A phenylalanine sits in a loop of our target, with a nanobody's side chains gathered around it. The target is a DUF6221 family protein from Aquipuribacter hungaricus, or possibly one domain of it. All the structures here are computed rather than measured, so take every effect on binding as a prediction.

Here is the target: MVQRGASLPEQAGPGMVPLDRFVAARLDEDPVTSARERAEAEVKRHLLAAHARTRPFTVHRAGYEFALRVVAGIWADHPDYDPTWRP

And here is the starting nanobody: QVQLAESGGGLVQPGGSLRLSCSASGGTYPIFYMGWYRQAPGKQRELVASIRMGGPVDTNYADSVKGRFTISRDNVEKRVYLEMNNLKPEDTAVYYCNAIDIFENYWGQGTQVTVSS

Numbering runs sequentially along each chain, with no antibody scheme. That phenylalanine is the target's F57, and against it lie the binder's Y33 in CDR1, S50 and D58 in CDR2, and N60 in the framework. Next to it, a target helix presents A62, E65, F66 and R69, and the binder's R52 forms a salt bridge with E65. Each design is made from the best one so far, which I call the reference, and compared with it.

We begin with F to L at position 32 in CDR1, plus I to L at position 102 in CDR3. The binder's F32 rests on target A62, E65, F66 and R69, and its I102 on A62, G63 and F66. In the model, this variant looks like a worse binder than the reference. No reliable pose emerges, so contacts can't tell us which swap is responsible.

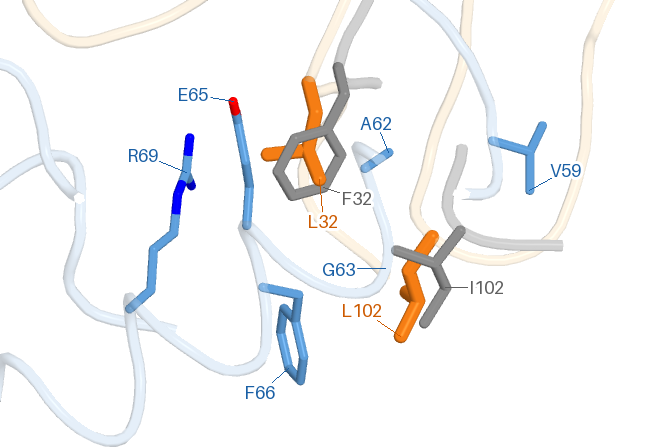
F to L at position 32 and I to L at position 102, with old side chains gray, new ones orange, and target residues including A62, E65 and F66 blue. Each close-up shows one of several predicted models, with close polar atoms joined by dashes; the description keeps to bonds found in a majority of the models.

Now take F to I at position 32 alone, replacing that same ring on the helix. The predicted call is enhanced binding, and this becomes the reference. I32 touches just target A62 and E65, but the backbones of binder M53 and G55 gain hydrogen bonds to target R69 and T84, respectively. Target A62 also trades its contact with binder I102 for one with Y33. A smaller, branched side chain may let CDR2 settle closer.

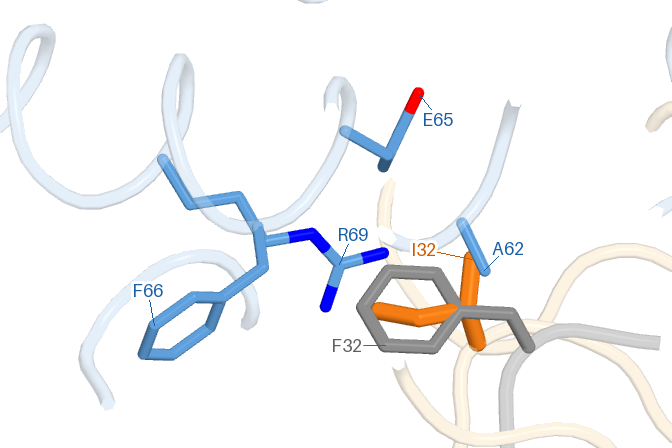
F to I at position 32, beside target A62, E65, F66 and R69.

Next comes G to L at position 54 in CDR2, with I to L at position 102. G54 grazes target R69 and T84, while I102 lies against G63 and F66. Modelled binding trails the reference by a long way, and the binder can't be placed with confidence. Leucine might crowd the hydrogen bonds on either side of position 54, but neither swap is tested alone.

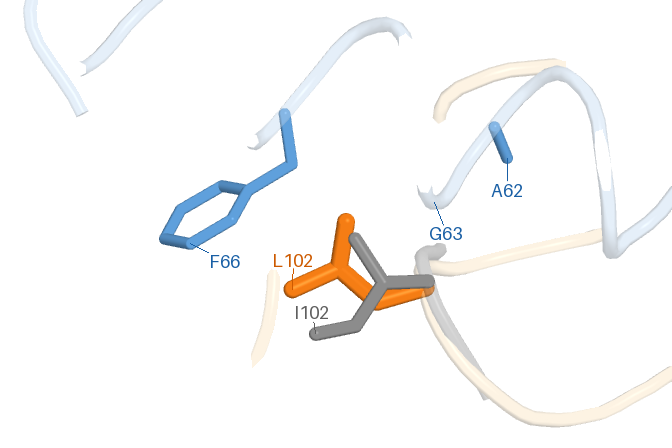
I to L at position 102, beside target A62, G63 and F66.

Further along CDR2, consider P to N at position 56, where the proline leans on target M16, V17 and P18. This binder is expected to hold the target more avidly than the reference, so we carry it forward. N56 keeps only P18, and binder R52 now sits near the similarly charged target R69. Those contacts don't explain a gain, though removing proline may let the loop relax.

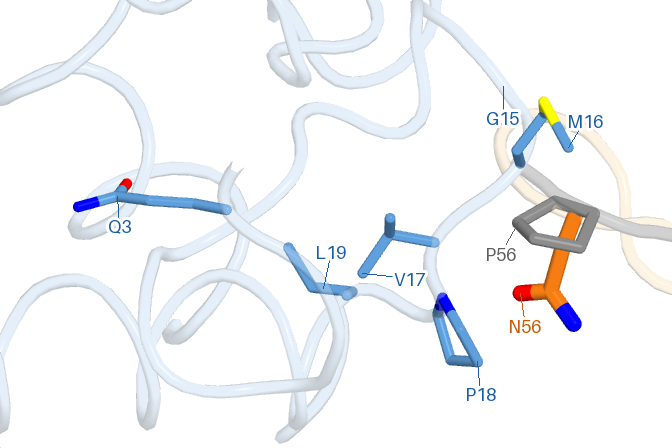
P to N at position 56, with target M16, V17 and P18.

What about D to W at position 58? This CDR2 aspartate lies against target F57. The takeaway is that predicted binding deteriorates. The tryptophan still meets F57, but binder N56 loses target P18, which suggests that the extra bulk displaces the loop without finding a new partner.

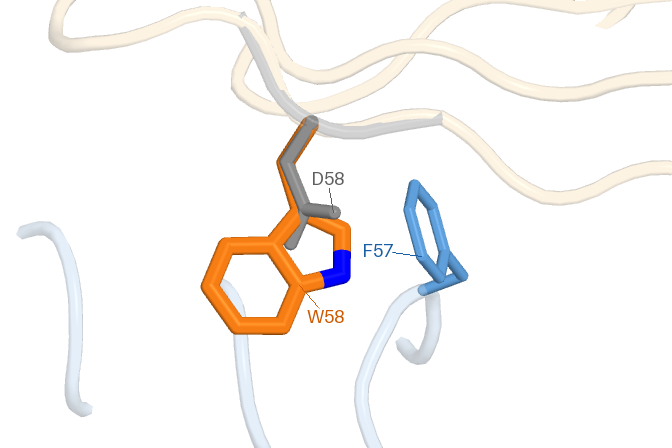
D to W at position 58 by target F57, with the old binder laid onto the new pose.

Staying in CDR2, we pair I to V at position 51 with N to G at position 56. I51 only brushes target F57, and N56 rests on P18. The computed result looks like a weaker binder than the reference. V51 brushes F57 as before, while G56 gives up P18 for a faint touch on target D82. Lost packing and a floppier loop are plausible causes, although the valine could contribute.

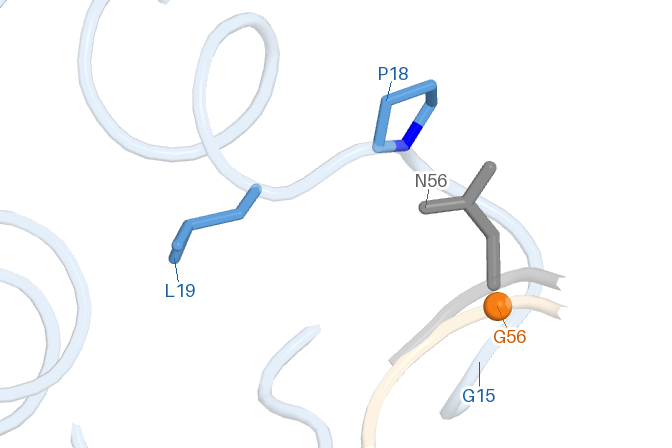
N to G at position 56, with target G15, P18 and L19.

Now we have Y to F at position 33 and S to M at position 50. Y33 hydrogen-bonds to the backbone of target F57 and presses against F57, R61 and A62, and S50 also touches F57. The prediction is that the pair enhances binding, making it our new reference. F33 keeps the packing without the hydrogen bond, and M50 stays on F57. A more hydrophobic surround probably suits that target ring, but we can't credit either swap separately.

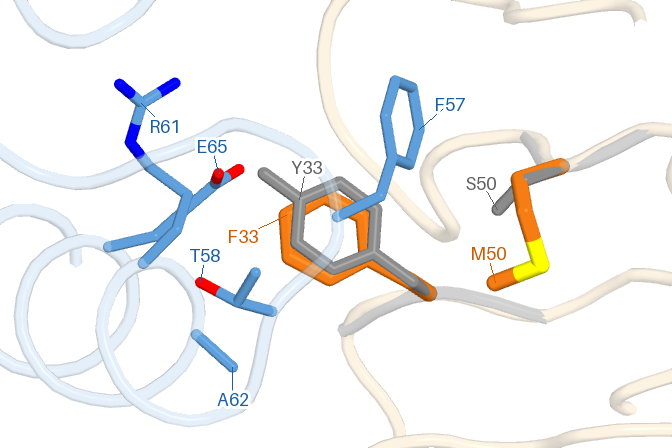
Y to F at position 33 and S to M at position 50 near target F57, R61 and A62, with the old binder overlaid on the new pose.

The swap V to I at position 57 concerns the binder's own residue 57, in CDR2, which has no consistent contact with the target. Computed binding resembles that of the reference, so valine stays. Isoleucine finds no steady partner either, presumably leaving its extra carbon with nothing to do.

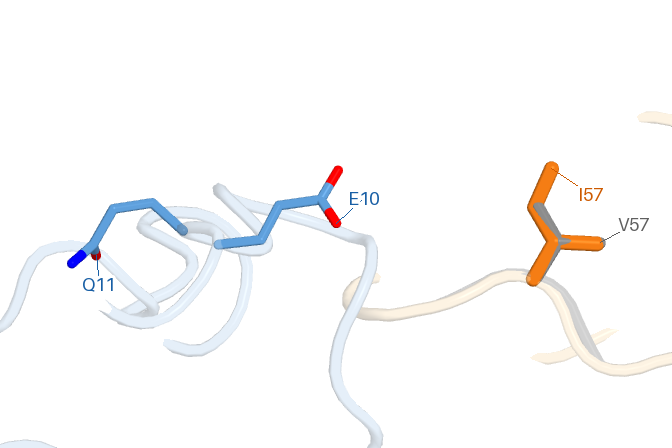
V to I at position 57, with target E10 and Q11.

Then there is G to P at position 55, the CDR2 glycine whose backbone hydrogen-bonds to target T84. By prediction, this binder should bind far less avidly than the reference. Proline meets target D82, T84 and W85, and binder N56 leaves P18 to hydrogen-bond with the backbone of target G15. Binder R52 moves away from R69, but the backbone hydrogen bonds to T84 and R69 disappear. Proline restricts the backbone and has no amide hydrogen, so it likely forces a less suitable loop shape.

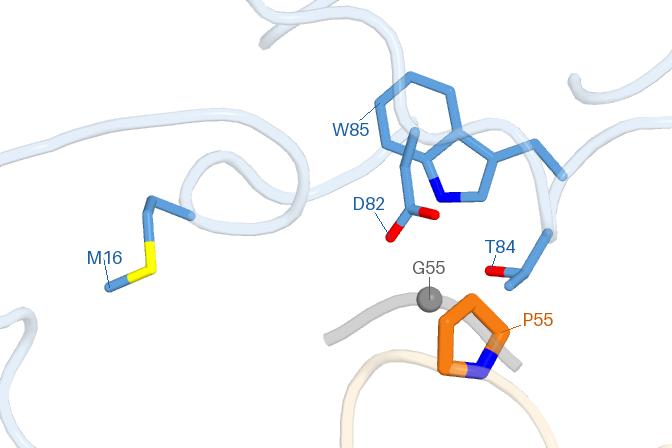
G to P at position 55, with target D82, T84 and W85.

Back in CDR1, we try I to D at position 32, where isoleucine sits on target A62 and E65. Here's the takeaway from the model: binding deteriorates sharply. Aspartate keeps A62 but puts a negative charge beside E65, and binder Y29 and P30 both lose target F66. Binder I102 regains A62, and R52 parts from R69, evidently without compensating. Charge repulsion probably pushes CDR1 out of place.

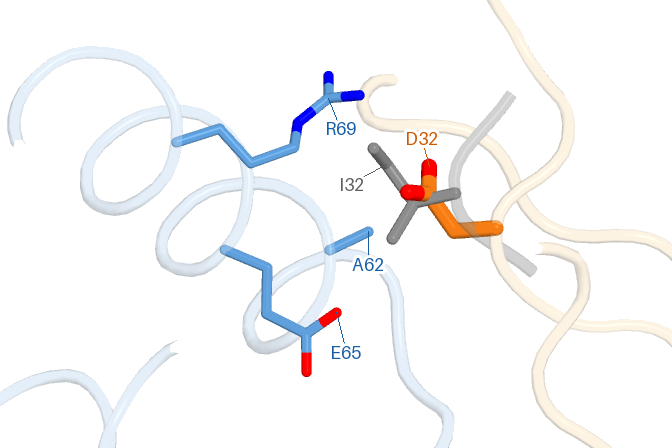
I to D at position 32, beside target A62, E65 and R69.

Another design combines M to V at position 50 with I to Y at position 100. M50 touches target F57, while I100, in CDR3, covers T58 and V59. In the prediction, this looks like a far worse binder than the reference. There is no trustworthy pose to inspect. Valine may be too short or tyrosine too large, but both are guesses.

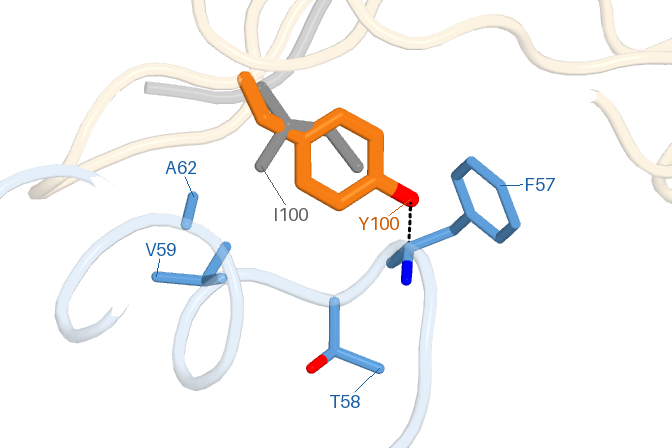
I to Y at position 100, with target F57, T58, V59 and A62.

Also in CDR3 is E to L at position 104, where the glutamate just skims target V59. The predicted call is essentially no effect on binding, and the reference stands. Leucine skims V59 too, so this position seems too peripheral for a hydrophobic side chain to pay off.

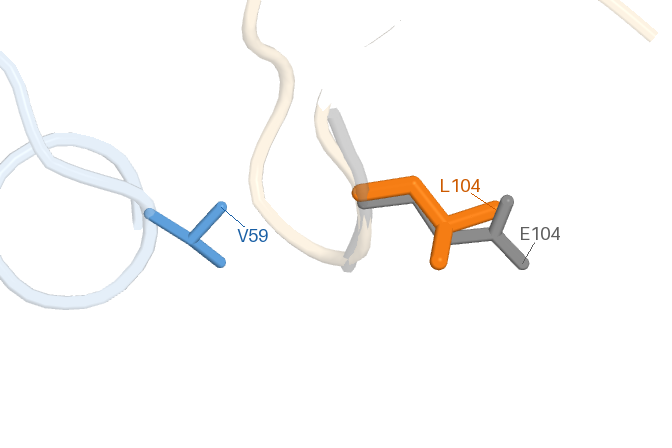
E to L at position 104, near target V59.

Now consider F to Q at position 33, whose ring lies among target F57, R61 and A62. Predicted binding falls far behind the reference, and the model settles on no convincing arrangement. Since tyrosine and phenylalanine both pack here, I infer that a flexible, polar glutamine can't replace the broad aromatic face.

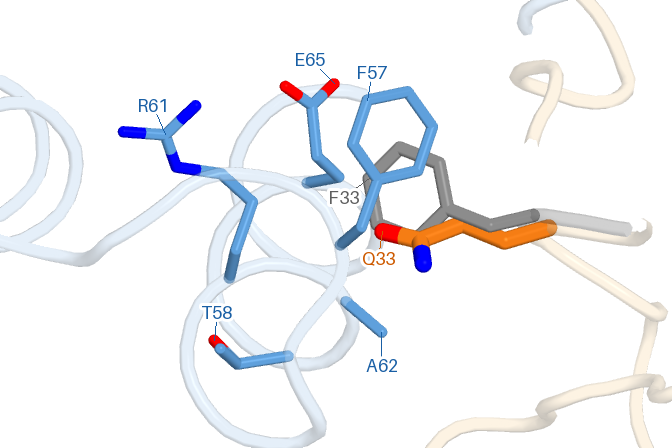
F to Q at position 33, with target F57, R61 and A62.

Elsewhere in CDR1, we have Y to F at position 29, a tyrosine resting on target F66. This binder is expected to bind about as avidly as the reference, so we keep tyrosine. Phenylalanine holds the same contact, suggesting that the hydroxyl adds little.

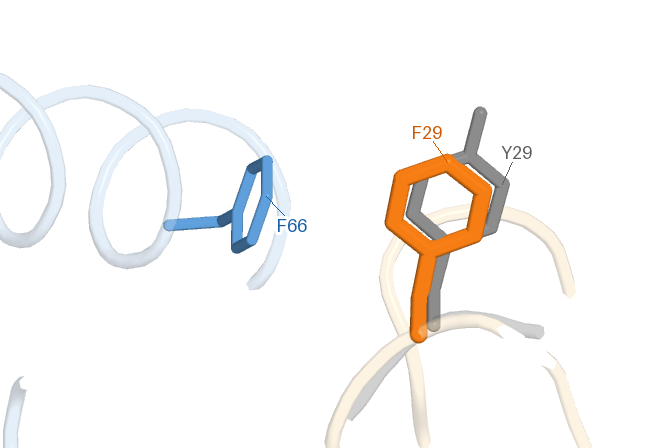
Y to F at position 29, beside target F66.

We turn to I to M at position 102, together with E to K at position 104. I102 contacts target G63 and F66, and E104 scarcely reaches V59. The takeaway is that computed binding improves, and both swaps enter the reference. M102 keeps only F66, K104 remains at the edge of V59, and binder I32 picks up target R69. Flexible methionine may let the binder seat better on the helix, though the charge reversal could matter too.

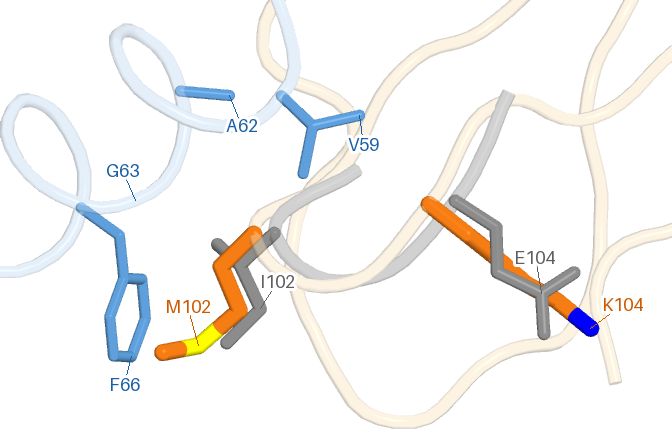
I to M at position 102 and E to K at position 104, with target V59, G63 and F66.

Returning to CDR2, take N to D at position 56, where asparagine lies on target P18. Modelled binding resembles that of the reference, and asparagine stays. Aspartate touches P18 as well, so size and shape may count for more here than charge.

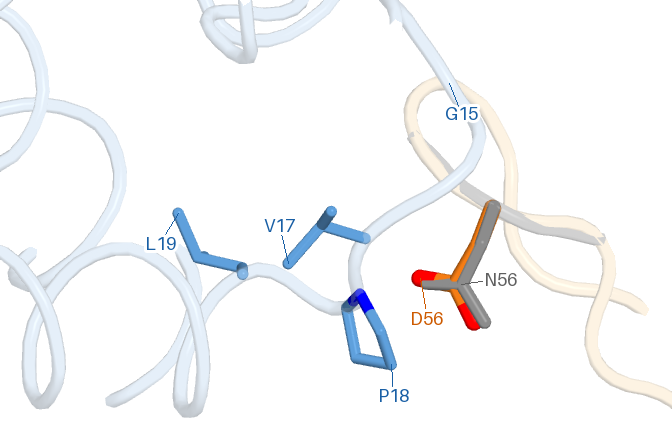
N to D at position 56, with target G15, V17, P18 and L19.

The best design overall therefore carries I32, F33, M50, N56, M102 and K104. It is predicted to bind far better than the starting nanobody, and its interface is modelled with confidence.

Here is its sequence: QVQLAESGGGLVQPGGSLRLSCSASGGTYPIIFMGWYRQAPGKQRELVAMIRMGGNVDTNYADSVKGRFTISRDNVEKRVYLEMNNLKPEDTAVYYCNAIDMFKNYWGQGTQVTVSS

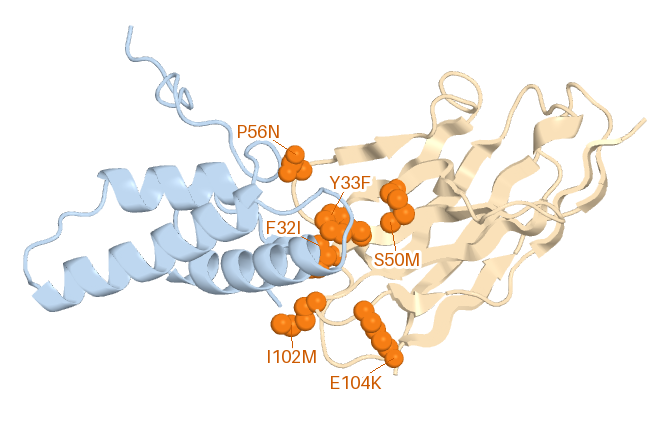
The whole final complex, with the target pale blue, the binder pale orange, and side chains that differ from the start as orange spheres.

So what does this target want? Around its F57, the predictions favor an aromatic ring at binder position 33, with phenylalanine there and methionine at 50 the best pairing tried. Binder D58 and N60 complete that surround, and I100 covers target T58 and V59. Along the target helix, they favor a compact, hydrophobic isoleucine at binder position 32, with R52 paired to target E65, and Y29, P30 and M102 against target F66. Remember that M102 is only tested alongside K104. In CDR2, they favor glycine at 55, a small polar side chain at 56, and a backbone free to hydrogen-bond with target R69 and T84. Binder positions 57 and 104 seem to carry little of the interface.

The predictions argue against a negative charge at binder position 32, losing the ring at 33, proline at 55 and tryptophan's bulk at 58. Leucine at 54 or 102, glycine at 56, valine at 50 and tyrosine at 100 also deserve caution, although the evidence against them comes only from paired swaps.